# Side-chain replacements in a minibinder against a DUF3168 protein

The target was a DUF3168 domain-containing protein from Bacillota. Its site comprised strands bearing both hydrophobic and polar side chains, together with neighbouring loops. The binder had 82 residues and met this surface with two helices.

Target sequence: MLDVKTWLETTGLDVGYVSFESPPPLPYIVYMEDVDCFGSDFSNDLVDRSFSVELYSRKPGSNAENLIEALLDEKAFNYTKNTMWLSSERCHMTVYNFTFTERK

Starting binder: DEEEEEEEEREIEEEMERMWRNYRRTFREEVEELRRSGGPGSRKEIKKLIRMYKNFVQNVMQFQQAHQAERRRRRREEEDED

Structure prediction before any mutation:
């Protein structure tokens, strides 16, 4: 099964599951795995994996976005992308949501 | 009027960010507590919390985008009124 943390780390950015105890300098990645939405498939060979990937960056349209999107595109994952400005933290948070099916 | 509308819009955006920060803080604390305790079913509970957090973030972002789009549409209508 895909090791999503290691896969995201190939961008060269720091990657934390859910959070960091102490956030690294921007940009960085936080990811989390959601519950299986269709884990009741009648096949024992397949599992659906659902992820949310949060990129924290100083500017929108950053090189970090290009790196993450290249990974998603190489796997041909269908994803949604949304960005929010966080004024108190003076950064952007860009969220990629995607789901894919894997063999056990 | 314009100044008052701008202030109200800013207050809405600030409240949305505050709600998200509070939710994120609580979510991260609950996940960390479950990870440290490691009790039965903690993995399943963590995934459930992640799903709820993901839905919340998506709703906040959709609201913010709709708010900004409505604001831009109103400005265009005001320009075309003459």
């Amino acid at each position: 099964m895909l090791d999503v943390k290691t896969w995201l780390e190939t961008t060269g950015l720091d990657v934390g599951y859910v959070s960091f105890e102490s956030p690294p300098p921007l940009p960085y990645i936080v990811y989390m795995e959601d519950v299986d939405c269709f884990g009741s498939d009648f096949s024992n060979d397949l599992v659906d994996r659902s992820f949310s990937v949060e990129l924290y960056s100083r500017k929108p349209g950053s090189n970090a976005e290009n790196l993450i999107e290249a990974l998603l595109d190489e796997k041909a994952f269908n994803y949604t992308k949304n960005t929010m400005w966080l004024s108190s933290e003076r950064c952007h948070m860009t969220v990629y949501n995607f789901t894919f099916t894997e063999r056990k | 009027d314009e100044e008052e509308e701008e202030e109200e819009e800013r207050e809405i955006e600030e409240e949305m960010e505050r709600m998200w920060r509070n939710y994120r803080r609580t979510f991260r604390e609950e996940v960390e507590e479950l990870r440290r305790s490691g009790g039965p079913g903690s993995r399943k509970e963590i995934k459930k919390l992640i799903r709820m957090y993901k839905n919340f973030v998506q709703n906040v972002m959709q609201f913010q985008q709709a708010h900004q789009a409505e604001r831009r549409r109103r400005r265009r209508e005001e320009e075309d009124e003459d």

All structures and binding effects described here, however plausible, were computed rather than measured. Each round modified the incumbent, the best design up to that point. Residues belong to the binder unless labelled as the target's.

## Round 1

E17S and R21M altered helix 1, where both original residues hydrogen-bonded to the target's S87–S88 loop; R51A removed a helix 2 arginine lying against target D34 and V35. Predicted binding was much lower. S17 kept most loop bonds, but M21 formed none and A51 only grazed the target, suggesting that both patches had loosened.

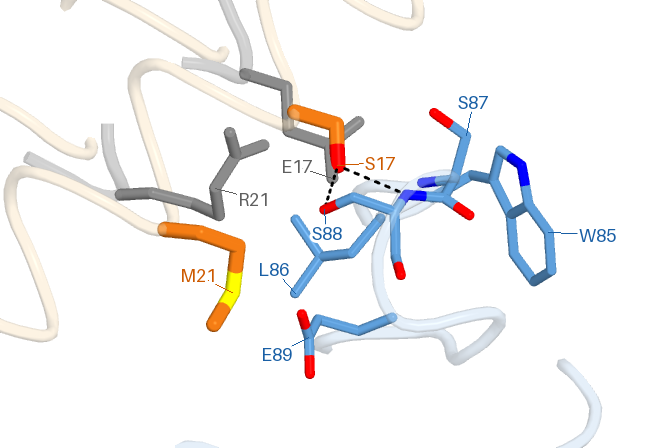
E17S and R21M near target S87, S88 and E89, with old side chains gray, new ones orange and target residues blue. Here and below, any dashes link polar atoms that lie close in one sampled model; only those that persist from model to model count as bonds in the text.

## Round 2

R24I removed a helix 1 arginine bonded to target Y56 and E89, while K47A and Q64D changed helix 2 residues resting on target V35 and M84, respectively. These replacements were expected to weaken binding. D64 still met target M84, but A47 scarcely reached the target and I24 had no stable partner. Losing the polar bonds of R24 probably contributed.

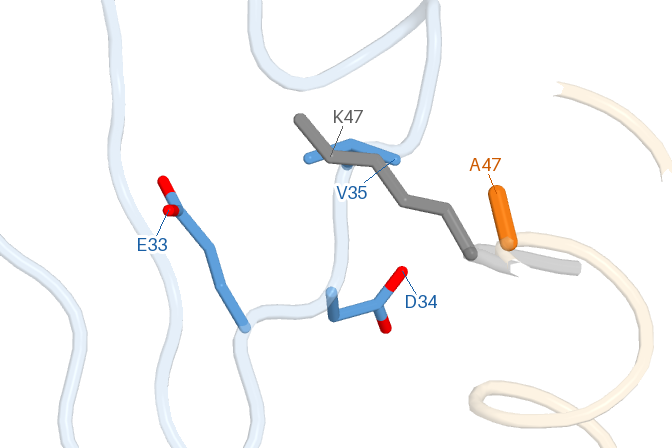
K47A beside target E33, D34 and V35.

## Round 3

R28Q in helix 1 and Y53F and Q65D in helix 2 replaced residues hydrogen-bonded to target Y56, E54 and N82, respectively. Modelled binding was severely impaired. The binder could not be placed reliably, so no contacts explained the result, although phenylalanine lacks the hydroxyl that Y53 offered target E54.

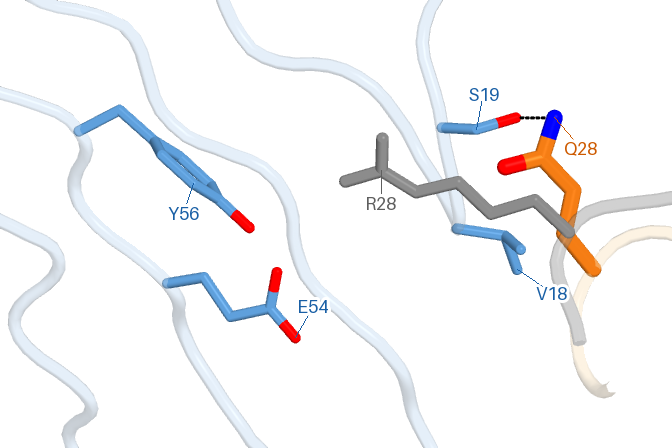
R28Q with target S19, E54 and Y56.

## Round 4

R21Q, R35L and K47S changed residues that respectively bonded to target S88, brushed target Y17 and leaned on target V35. In the model, the binder appeared no better or worse at binding. Q21 retained its hydrogen bond, L35 stayed marginal and S47 bonded to the backbone of target V35, so neutral polar groups apparently sufficed at 21 and 47.

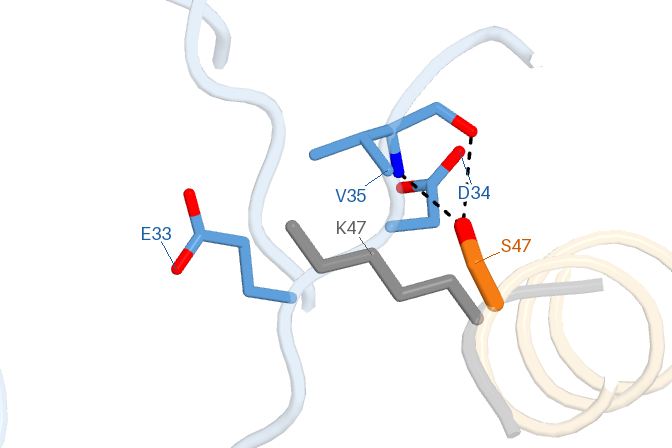
K47S beside target D34 and V35.

## Round 5

K54R, V57L and Q65E all lay in helix 2. K54 had formed a salt bridge with target D34, V57 had skimmed target M93 and V95, and Q65 had hydrogen-bonded to target N82. Predicted binding was higher, and this design became the incumbent.

R54 lay across target M32 and S50–S52, hydrogen-bonding to the target's S52 and F51 backbone. L57 settled against target V95, while E65 made little contact. Arginine's broad hydrogen-bonding group and leucine's longer reach plausibly suited these strands, though neither was tested alone. Elsewhere, R24 switched to target E54 and V18.

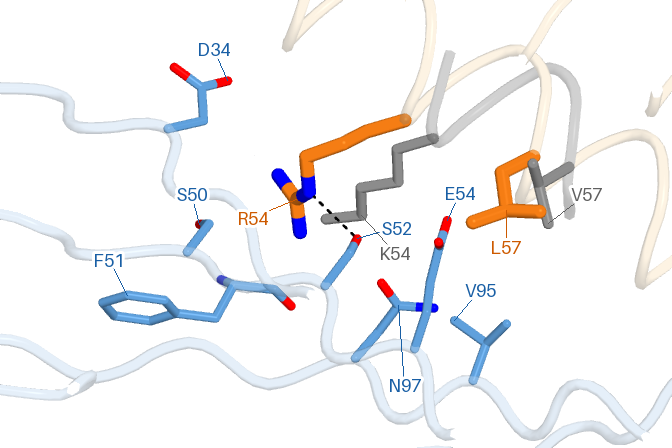
K54R and V57L among target D34, F51, S52 and V95.

## Round 6

R35K, R54H and L57I replaced residues contacting, respectively, the target's Y17 backbone, S50–S52 strand and V95. The set was predicted to weaken binding greatly. I57 kept its contact, but K35 disengaged and H54 touched the strand without hydrogen bonds. Histidine was probably too short to stand in for arginine.

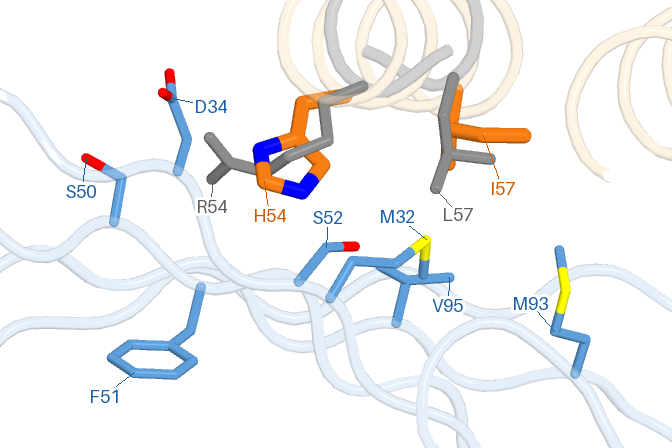
R54H and L57I near target F51, S52 and V95.

## Round 7

E32Q and R35K changed helix 1 residues hydrogen-bonded to target S19 and Y17; E65L changed one only skimming target N82. Computed binding was essentially preserved, and the incumbent stayed. The new side chains made only glancing contacts, suggesting that the lost bonds mattered little and that K35 had not driven the preceding decline.

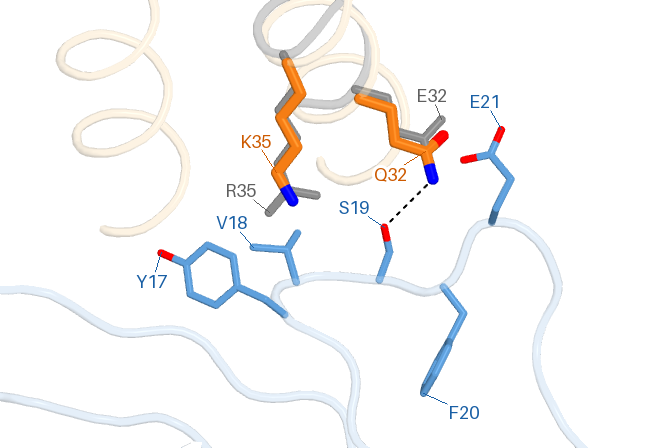
E32Q and R35K near target Y17, S19 and E21.

## Round 8

R51P removed salt bridges to target D34 and D36, R54N replaced the arginine bonded to target F51 and S52, and Q58M altered a residue just reaching target N97. The modelled binder appeared far worse at binding. N54 held only target S52, P51 rested on target D34 and M58 remained peripheral. Lost strand contacts were a likely cause, and proline may also have strained helix 2.

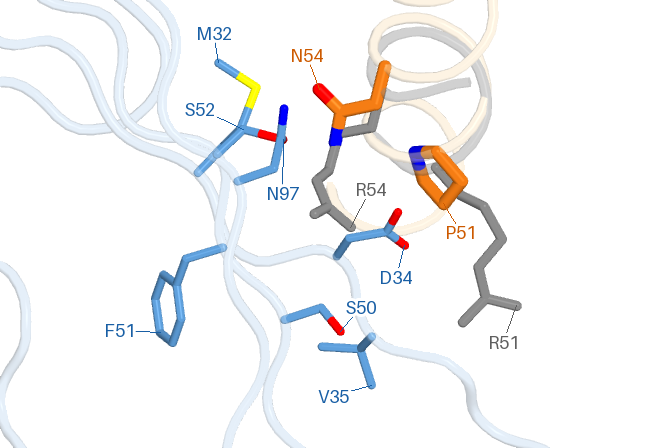
R54N and R51P near target D34, F51 and S52.

## Round 9

R24K replaced the arginine bonded to target V18 and E54, and M61V shortened a side chain covering target N82, M84 and V95. E81L changed a residue without a steady partner. Predicted binding was lower. K24 engaged target E54 and Y56, V61 reached only target N82, and L81 remained free. Lysine's more limited hydrogen bonding or the reduced hydrophobic coverage in this combination may have been responsible.

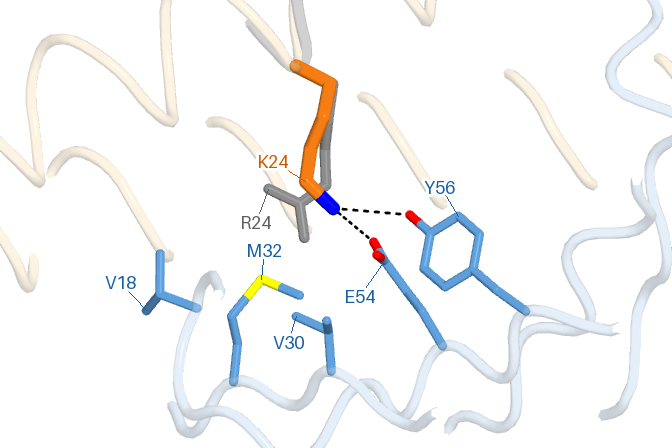
R24K among target V18, E54 and Y56.

## Round 10

E17N and R21K changed the residues bonded to the target's S87–S88 loop, and F27L removed a helix 1 ring spanning target V18 and M32. The replacements were expected to weaken binding. N17 bonded to the backbone of target W85 and S87, K21 merely touched target S88, and L27 reached only target V18. Lost bonds to target S88 and thinner packing probably both counted.

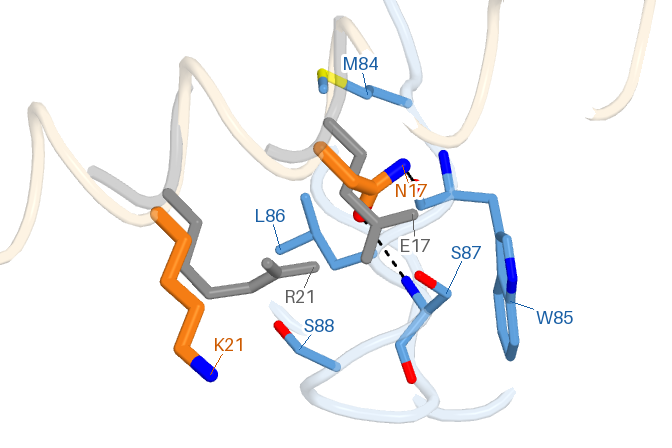
E17N and R21K along target W85–S88.

## Round 11

R21A, V31M and R54E replaced residues contacting the target's S88, V18 and S50–S52 strand, respectively. Predicted binding was severely impaired. No dependable arrangement of the complex emerged, leaving the cause uncertain. Glutamate cannot donate arginine's hydrogen bonds, however, and may have been repelled by nearby target D34.

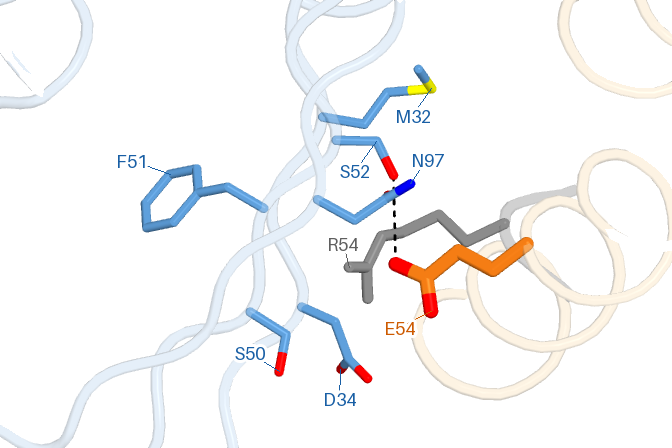
R54E with target D34, F51 and S52.

## Round 12

F27W enlarged the ring over target V18 and M32, E32S shortened the partner of target S19, and Q58M changed a residue grazing target N97. In the model, the binder appeared much worse at binding. W27 kept the same neighbours, whereas S32 and M58 had no lasting contact. Because the bond from E32 had seemed dispensable, tryptophan's bulk or M58 was suspect, but the contacts did not settle this.

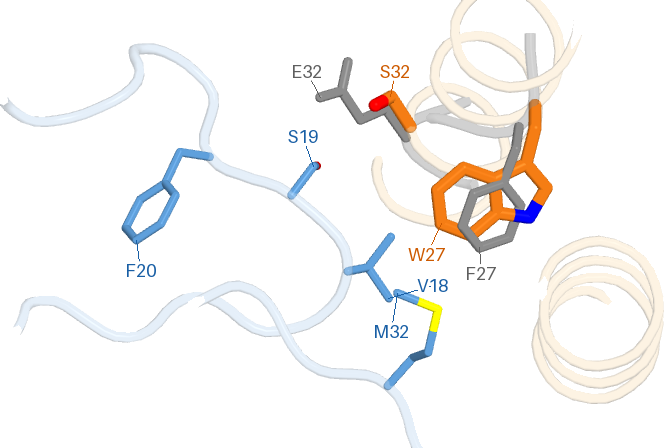
F27W and E32S near target V18, S19 and M32.

## Round 13

R28I, M61V and Q64M were introduced together. R28 had rested on target S19, M61 had covered target N82, M84 and V95, and Q64 had hardly reached target T83. Predicted binding was higher, and all three were carried forward.

I28 and V61 kept their predecessors' contacts, M64 lay against target M84, and K47 gained salt bridges to target D34 and D36. Valine reached more of the patch than in round 9, suggesting that its fit depended on its surroundings, perhaps on the hydrophobic M64 a helical turn away.

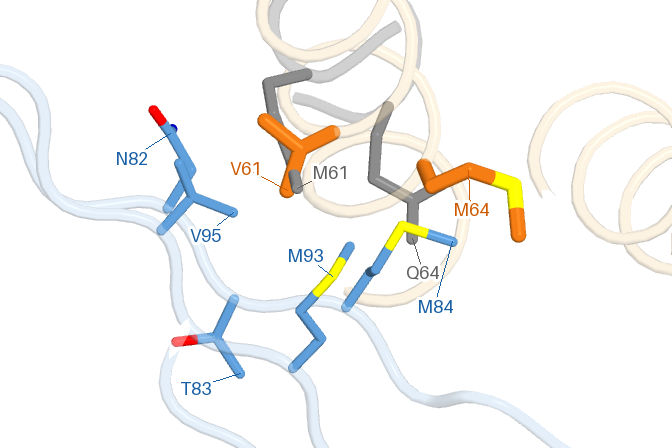
M61V and Q64M over target N82, M84 and V95.

## Round 14

W20F reduced a helix 1 ring lying against target Y56, L86 and M93. In helix 2, M52E changed a residue with no stable partner, and Q62V one brushing target N82. The set was predicted to strengthen binding and gave the new incumbent.

F20 retained target L86 and M93, while E52 and V62 added no contacts. R24 exchanged its salt bridge with target E54 for one with target E89, and Q58 bonded to target N97. The smaller ring may have let neighbours settle, although indirect effects of the other replacements could not be excluded.

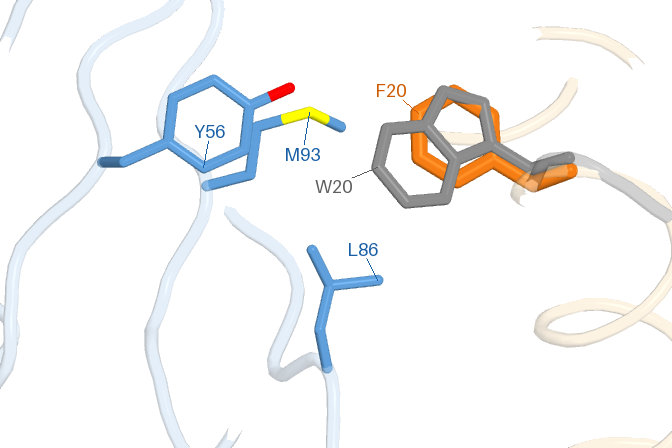
W20F among target Y56, L86 and M93.

## Round 15

R21I removed an arginine bonded to target S88 and E89, E32R reversed the charge facing target S19, and I50V trimmed a helix 2 residue on target M32. Modelled binding was roughly preserved, and the incumbent was kept. I21 leaned on target E89, V50 kept its contact, and R32 bonded to the target's S19 and F20 backbone, possibly offsetting the losses at 21.

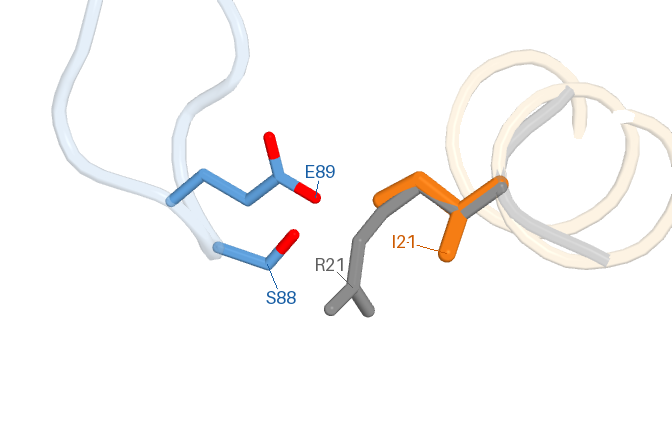
R21I beside target S88 and E89.

## Round 16

R21K again changed the partner of target S88 and E89, P40K replaced a loop proline lacking steady target contact, and Q68N shortened a helix 2 residue bonded to the backbone of target W85. The modelled binder appeared worse at binding. K21 kept its polar bonds, while K40 and N68 made no stable contact. Asparagine probably fell short of the strand, and losing proline may have loosened the binder's loop.

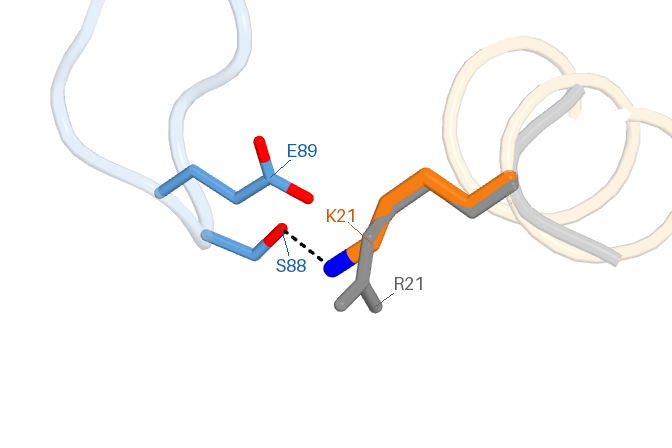
R21K beside target S88 and E89.

## Final design and target preferences

The best design came from round 14 and was predicted to bind far better than the start, with a confidently modelled interface. It carried W20F, R28I, M52E, K54R, V57L, M61V, Q62V, Q64M and Q65E.

Final binder: DEEEEEEEEREIEEEMERMFRNYRRTFIEEVEELRRSGGPGSRKEIKKLIREYRNFLQNVVVFMEAHQAERRRRRREEEDED

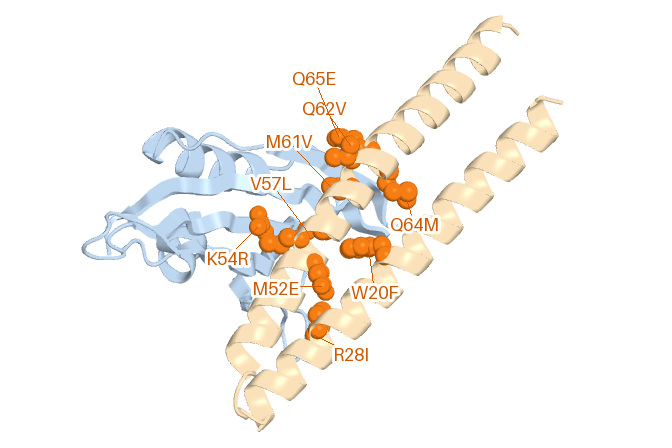
The final complex, with the target pale blue, the binder pale orange and side chains differing from the start as orange spheres.

Because replacements were always grouped, individual preferences remained inferences. The predictions favored a hydrophobic core: F20 on target L86 and M93, F27 and I50 on target M32, and L57, V60, V61 and M64 across the target's M84–V95 hydrophobic pair. Around it they favored long polar side chains: R54 on the target's S50–S52 strand, E17 at its S87–S88 loop, R24 at target Y56 and E89, Y53 at target E54, and Q68 at the backbone of target W85.

Positions 21, 32, 35 and 47 tolerated varied chemistry. The clearest thing to avoid was replacing R54, since histidine, asparagine and glutamate each accompanied a large predicted loss. The predictions also disfavored sets that shortened E17 or Q68, replaced R24 or R51, resized F27 or removed the hydroxyl of Y53.